# Interface replacements in a minibinder against a universal stress family protein

The site on this target, a universal stress family protein from Oxalobacteraceae, posed a problem of mixed chemistry. Hydrophobic helical side chains lay beside loops with exposed backbone and polar groups, so a binder had to cover nonpolar surface while accommodating neighbours that would otherwise bond with water. All structures and binding effects described here were computed, and experiments might show something different.

Target sequence: MSYKTIVVYVDASENVGKRIEAAADIALAENAHLIGVAATGVSQFLQDTVSVNRNDPAIAPLLDTLRKRAGVSLEKFDKIADQAGVLSFEHRLIDDDVNGGISLQGAYSDLLVLGQSYPDDPAGANVDTIPYVVLNSGCPVLVVPGTGAYAKIGSKVLIAWNGSMEARRAVHDAIPLLKRAEIVEVAVFNPNSHEGVHGQLPGSDISLYLARHGINIELKEEKSKADVGEALLSLADSMQADLLVMGCYGHSRFRETLLGGVTHTILKSMRLPVLMSH

Starting binder sequence: SERERIVRRARREVRNLYRYLFGDEGLEEFDRRLERAAAEVMAHFSGSIEEFASEVMTEWLKLLVARL

The predicted pose of the binder on its target:
């Protein structure tokens, strides 16, 4: 099991270089094809709507400007991928909106790499882009923070585990990274929260599953907490984790609000890379 | 109405473009300018729904380009 195609979203944000380096490092380790993707942000709907009456000269300068911005970012992607020694890479420019355009690229990839949204960097993704892409791409999403100190990705991994389908999918999607990790810790939150979600020994089934993939883990049972997201970030800090693996936006009525709230806290306050699966 | 639905979608997407280019700074004033421009077109425009949407969008994109 390995990643064969990795897509990284490339924008004009100040932190795009770190994001590209992260994607390139994973592509090297996996011998994957790396694709840098930039979007103009102008949806086909907008383009079609303007075209109805005439070829309006206002949209042409806008598109030219947006394509030039994307081109600069894609040149940076090419340089970083080449300097990192990625053997197979390409770039793509998409004449479409960011959220839908990126999500479609994820449909044909094994890993999609995005950057954390920051209000202070308008050249980056909007606050709604990561949730949209996680929900709509069908692909695991690695979110790379713009701040925070981490030496490398996937050496010390924290897995957030609650037994949900989304948490299991996140673990499954993370296996290529977990196989190379030095330390893998599984944090089990709320092991006694509801009768419909149980095993006789919390986390034992996930430990067996991962052991069969050659991955040894350390279980850590956490008491119920009002803010699971903050607890996860605190635990990640204490172990100096460089990757958090979590399921997002669950479908269970009893978990959907909690997982939605947890995801919101993580996306707002994260200081380490986070792999999210839905 | 169908005009209102098309305008709402287009406005949302133009607002998203503004945010992509400039962030949140000035977004509310820009949005008020979008509303005024749409009202001005609506006051004078005669034609199909598609032609109306195209005219409104053209005026909105001119406002956006003017800030580049």
């Amino acid at each position: 099991m390995s990643y064969k195609t990795i897509v990284v979203y490339v924008d004009a944000s100040e932190n795009v270089g770190k994001r590209i380096e992260a994607a390139a490092d994973i592509a090297l380790a996996e011998n994957a094809h790396l694709i840098g993707v930039a979007a103009t942000g102008v949806s086909q709907f907008l383009q079609d709507t303007v075209s109805v009456n005439r070829n309006d000269p206002a949209i042409a300068p806008l598109l030219d400007t947006l394509r030039k911005r994307a081109g600069v970012s894609l040149e940076k992607f090419d340089k970083i991928a080449d300097q990192a020694g990625v053997l197979s890479f390409e770039h793509r420019l998409i004449d479409d909106d960011v959220n839908g355009g990126i999500s479609l690229q994820g449909a044909y990839s094994d890993l999609l790499v995005l950057g954390q949204s920051y209000p202070d960097d308008p050249a980056g993704a909007n606050v709604d882009t990561i949730p949209y892409v996680v929900l709509n791409s069908g692909c695991p999403v690695l979110v790379v923070p713009g701040t925070g100190a981490y030496a490398k990705i996937g050496s010390k991994v924290l897995i957030a585990w609650n037994g949900s389908m989304e948490a299991r999918r996140a673990v499954h999607d993370a296996i290529p990274l977990l196989k190379r990790a030095e330390i893998v810790e599984v944090a089990v939150f709320n092991p006694n929260s509801h009768e419909g979600v149980h095993g006789q020994l919390p986390g034992s089934d996930i430990s067996l599953y991962l052991a069969r993939h050659g991955i040894n883990i350390e279980l850590k049972e956490e008491k119920s907490k009002a803010d699971v997201g903050e607890a996860l970030l605190s635990l990640a800090d204490s172990m100096q984790a460089d990757l958090l693996v979590m399921g997002c936006y669950g479908h269970s009525r009893f978990r959907e609000t909690l997982l939605g709230g947890v995801t919101h806290t993580i996306l707002k306050s994260m200081r380490l890379p986070v792999l999210m699966s839905h | 109405s169908e005009r209102e639905r098309i305008v709402r979608r287009a406005r949302r997407e133009v607002r998203n473009l503004y945010r992509y280019l400039f962030g949140d700074e000035g977004l509310e004033e820009f949005d008020r300018r979008l509303e005024r421009a749409a009202a001005e077109v609506m006051a004078h425009f005669s034609g199909s729904i598609e032609e109306f949407a195209s005219e409104v969008m053209t005026e909105w994109l001119k406002l956006l380009v003017a800030r580049l």

The 68-residue binder faced the target with its first and third helices. Each mutant was made from, and compared with, the current lead, initially the starting design. All replacements were in the binder, and target residues are identified as such.

## Helix 1 at the target loop, and the end of helix 3

Arg9Leu/Leu17Gln sharply reduced predicted binding and was discarded. Arg9 had rested against target Phe45, and Leu17 against target Gly41, Val42 and Leu46. The mutant could not be placed reliably, leaving its contacts unknown. Burying a polar amide in place of leucine was a plausible cost, although neither replacement was tested alone.

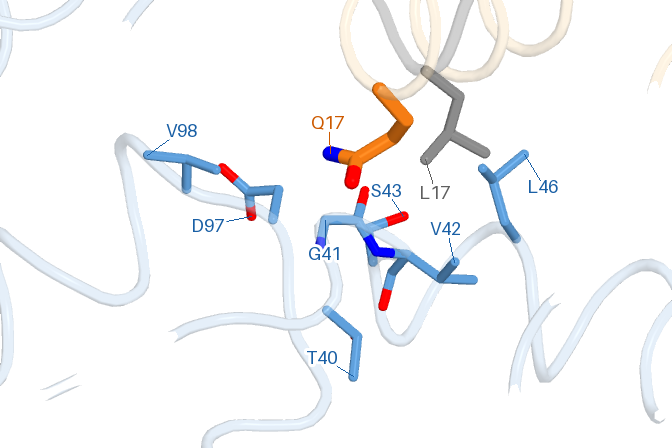
Leu17Gln is laid onto the earlier design's pose near target Gly41, Val42 and Leu46, with the old side chain gray, the new one orange and target residues blue. The close-ups each come from a single predicted structure, whose polar contacts are dashed; the text follows the consensus of the predictions, so the two can differ.

With Glu13Asp/Val41Ile, predicted affinity rose, and this mutant became the current lead. Asp13 kept the hydrogen bond to target Ser43 and the contact with target Leu46, and also packed against that serine. Elsewhere, Val14 met target Leu46, Leu17 reached target Leu66, and Arg19 formed a salt bridge with target Asp128. The shorter acid may have let helix 1 settle closer. Binder position 41, in helix 2, had no persistent target contact before or after, but an indirect contribution remained possible.

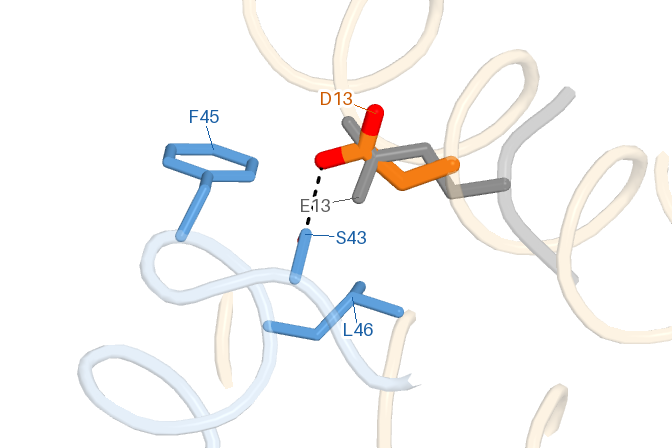
Glu13Asp is shown beside target Ser43, Phe45 and Leu46.

Asp13Glu/Leu64Val lowered computed binding and was not kept. Glu13 still hydrogen-bonded to target Ser43, but its packing shifted from that serine to target Phe45. Val64 only grazed target Leu62, which leucine had covered, and both Leu17 and Tyr20 lost target Leu66. Either the longer acid or the shorter hydrophobic side chain could have loosened the fit.

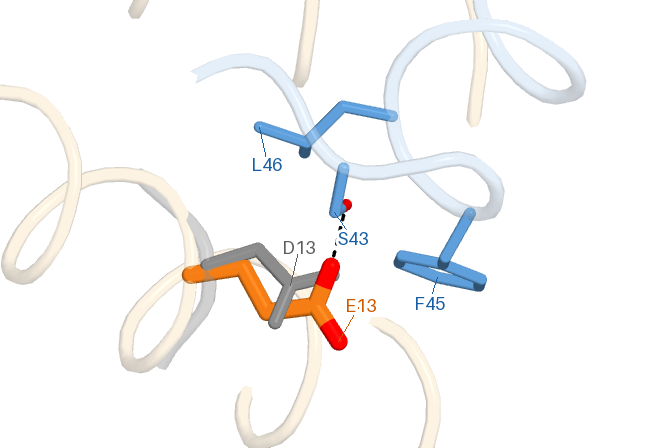
Asp13Glu is shown with target Ser43, Phe45 and Leu46.

Predicted affinity fell for Asp13Glu/Leu17Thr, leaving the current lead in place. Glu13 shifted as before. Thr17 hydrogen-bonded to the backbone of target Gly41 but gave up leucine's contacts with target Val42 and Leu66, while Tyr20 lost target Leu66 and Arg69. The new bond and some gains along helix 3 apparently did not compensate.

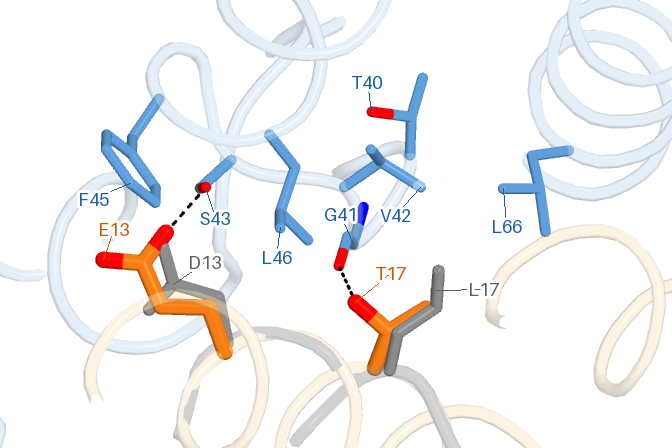
Leu17Thr and Asp13Glu are shown near target Gly41, Val42, Ser43, Phe45 and Leu66.

Leu17Ile/Leu64Val reduced predicted binding and was set aside. Ile17 retained target Leu66 but lost target Gly41 and Val42, whereas Val64 this time stayed against target Leu62. Asp13 and Val14 also lost packing, suggesting a disturbance along helix 1.

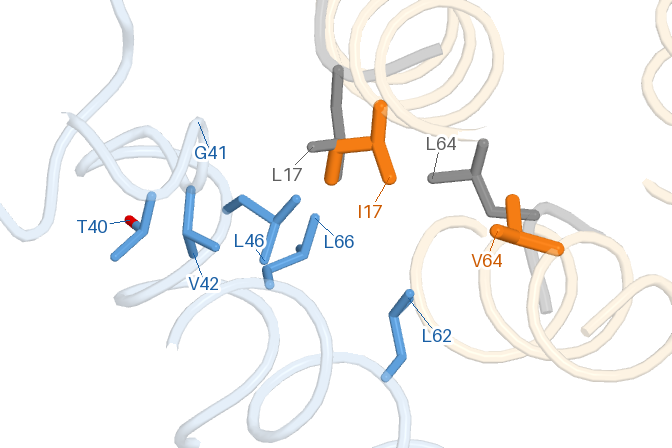
Leu17Ile and Leu64Val are shown with target Gly41, Val42, Leu62 and Leu66.

For Leu17Ile alone, computed binding went down, so leucine stayed. Isoleucine touched target Val42 and Leu66 but missed target Gly41. Asp13 no longer packed against target Ser43, nor Val65 against target Leu62. Because the two side chains are isomers, shape probably mattered as well as hydrophobicity: branching next to the backbone, also present in threonine, may have fitted this loop poorly.

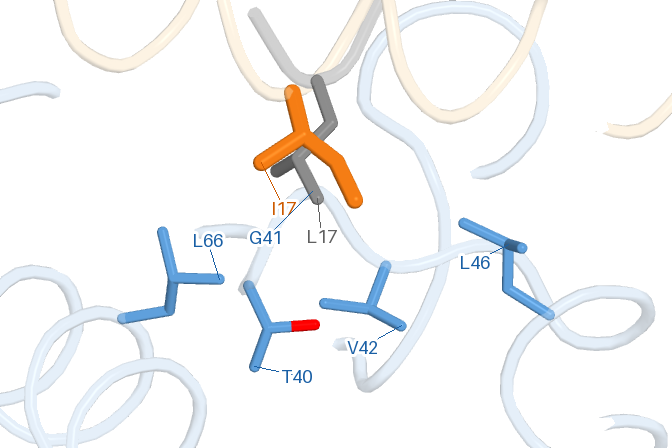
Leu17Ile is shown against target Gly41, Val42 and Leu66.

## The rim at target Leu62, and binder helix 2

Leu64Met left predicted binding essentially unchanged and was not adopted. Methionine lay against target Leu62 as leucine had, and Leu61 gained contact with the same residue. The position appeared to accept either long hydrophobic side chain.

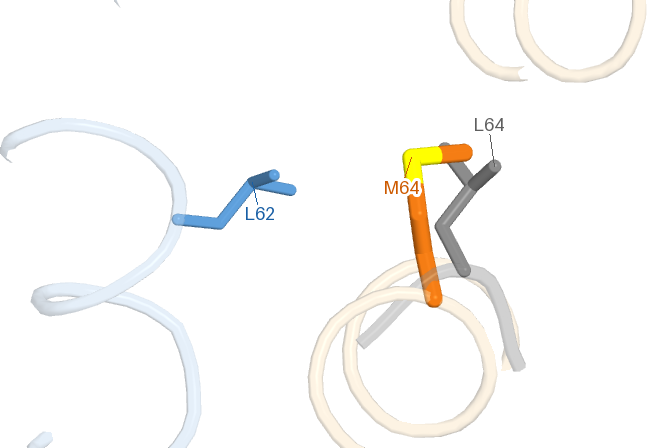
Leu64Met is shown next to target Leu62.

After Ala38Ser, predicted affinity was about the same, and the current lead was retained. Neither residue made lasting contact with the target, consistent with a small change away from the interface being tolerated.

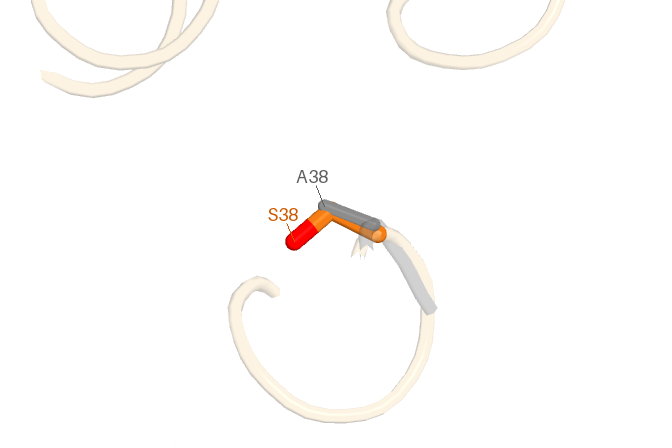
Ala38Ser is shown with no target residue close enough to be drawn.

## The loops around target Ser43 and Ala39

Asp13Ser/Arg19Ser lowered predicted affinity and was dropped. Ser13 still touched target Leu46 but lost the hydrogen bond and packing with target Ser43. Ser19 merely brushed target Pro122 and Asn126, and the salt bridge to target Asp128 disappeared. Val14 and Tyr20 lost some packing too. Serine probably lacked the reach or charge for these polar partners, though the cost could not be divided between the positions.

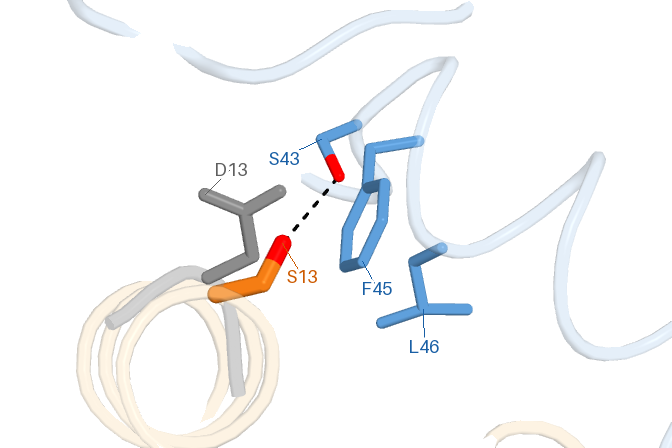
Asp13Ser is shown beside target Ser43, Phe45 and Leu46.

Tyr20Phe/Ser54Thr improved predicted binding, and both replacements were carried forward. Phe20 stayed against target Thr40, Gly41 and Val98, but lost tyrosine's hydrogen bond to the target Ala39 backbone and its contacts with target Leu66 and Arg69. Thr54 gave up a hydrogen bond to target Asn53 and only skimmed target Thr49 and Val52. Leu61 gained target Thr49, while Leu17, Leu21 and Lys62 lost contacts. These changes, mostly losses, did not explain the gain. One possibility was that burying the tyrosine hydroxyl had cost more than its bond returned.

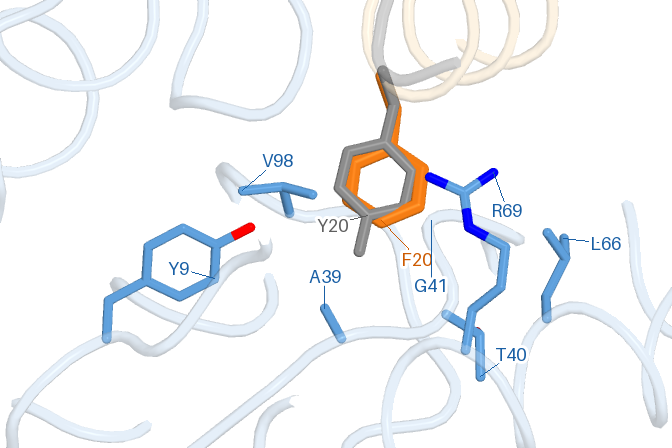
Tyr20Phe is shown among target Ala39, Thr40, Gly41, Leu66, Arg69 and Val98.

## Helix 3 and neighbouring positions in helix 1

Computed binding went up with Trp60Leu, which became the current lead. Neither side chain engaged the target persistently, and Val65 lost target Leu62, so the contacts offered no explanation. The smaller residue may have altered packing within the binder.

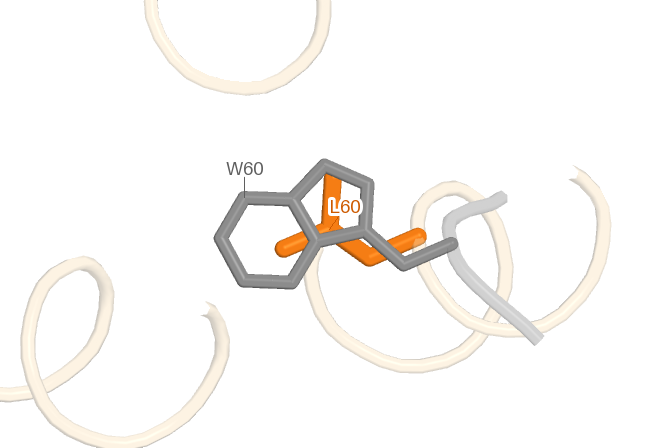
Trp60Leu is shown with no target residue near enough to appear.

Phe22Ala/Ala53Arg reduced predicted binding and was not retained. Position 22 remained in marginal contact with target Pro122, and Arg53 met target Phe45 as alanine had. Ala10 lost target Phe45 and Asn16 lost its hydrogen bond to target Asp97, although Leu21 regained target Leu66 and Lys62 formed a salt bridge with target Asp56. A bulky charged group may have crowded the target's ring, or removing Phe22 may have weakened the binder's own packing.

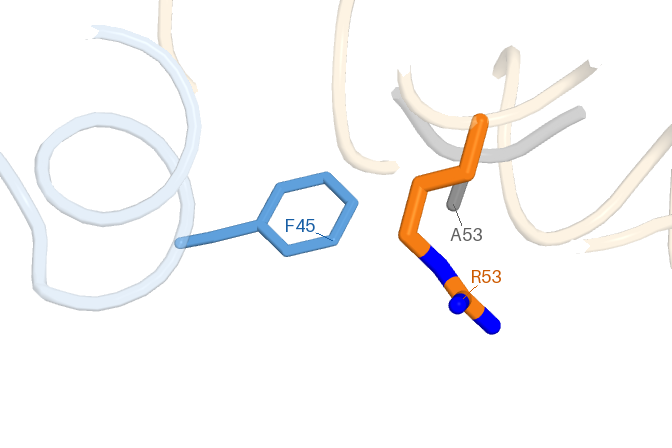
Ala53Arg is shown next to target Phe45.

With Asn16Ala, predicted affinity fell, so asparagine was kept. Alanine could not make the hydrogen bond to target Asp97 and found no other stable partner. Ala10 and Ala53 also lost target Phe45, and Asp13 lost its packing against target Ser43, suggesting that asparagine helped to seat the binder.

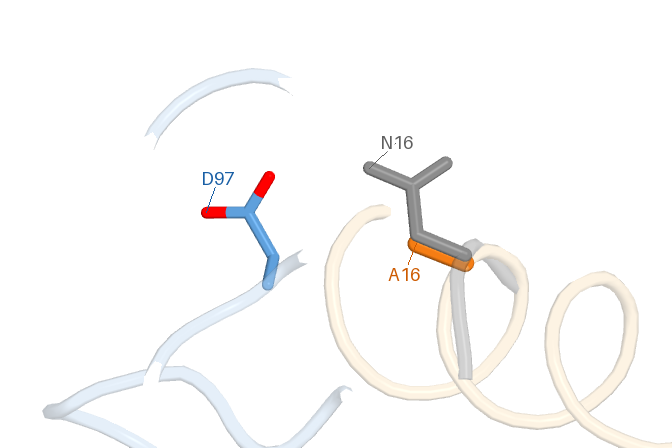
Asn16Ala is shown with target Asp97.

Phe22Met/Met57Val raised computed binding and became the current lead. Met22, like phenylalanine, scarcely reached target Pro122. Val57 kept methionine's contacts with target Phe45, Leu46 and Thr49 and added target Val50. Val14, Leu21 and Lys62 gained target Leu46, Leu66 and Ala58, respectively, while Ala10 lost target Phe45 and Leu17 lost target Leu46. Compact valine may have suited this hydrophobic face, but its effect was not isolated. The bond from Asn16 to target Asp97 also disappeared, so that bond did not seem indispensable.

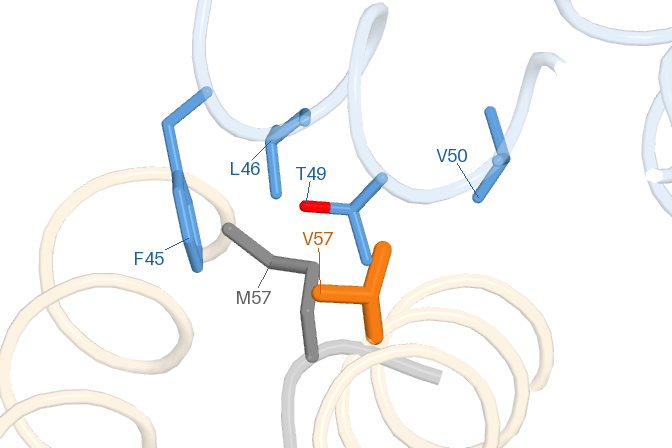
Met57Val is shown against target Phe45, Leu46, Thr49 and Val50.

## The whole interface

The best design overall carried Glu13Asp/Tyr20Phe/Phe22Met/Val41Ile/Ser54Thr/Met57Val/Trp60Leu. Its predicted binding was greatly improved over the start, and its interface was modelled with confidence.

Final binder sequence: SERERIVRRARRDVRNLYRFLMGDEGLEEFDRRLERAAAEIMAHFSGSIEEFATEVVTELLKLLVARL

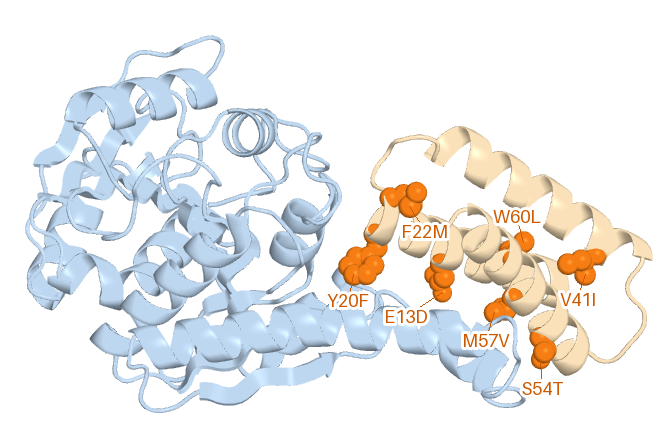
The final complex is shown with the target pale blue, the binder pale orange and side chains that differ from the start as orange spheres.

The predictions favored a hydrophobic centre with polar contacts at its edges. On helix 1, this meant leucine at 17 against target Gly41, Val42 and Leu66, and phenylalanine at 20 over target Thr40, Gly41 and Val98, supported by Val14 and Leu21. The preferred edges had a short acid at 13 for target Ser43, arginine at 19 for target Asp128, and Arg9 against target Phe45. On helix 3, Val57 covered the patch from target Phe45 to Val50, while Leu61, Lys62 and Val65 met target Ile59, Ala58 and Leu62, respectively.

Single replacements gave the firmest evidence, favoring leucine over isoleucine at 17, asparagine over alanine at 16, and leucine over tryptophan at 60. Less directly, predictions for the paired replacements argued against polar residues at 17, glutamate or serine at 13, serine at 19, valine at 64, and alanine at 22 combined with arginine at 53.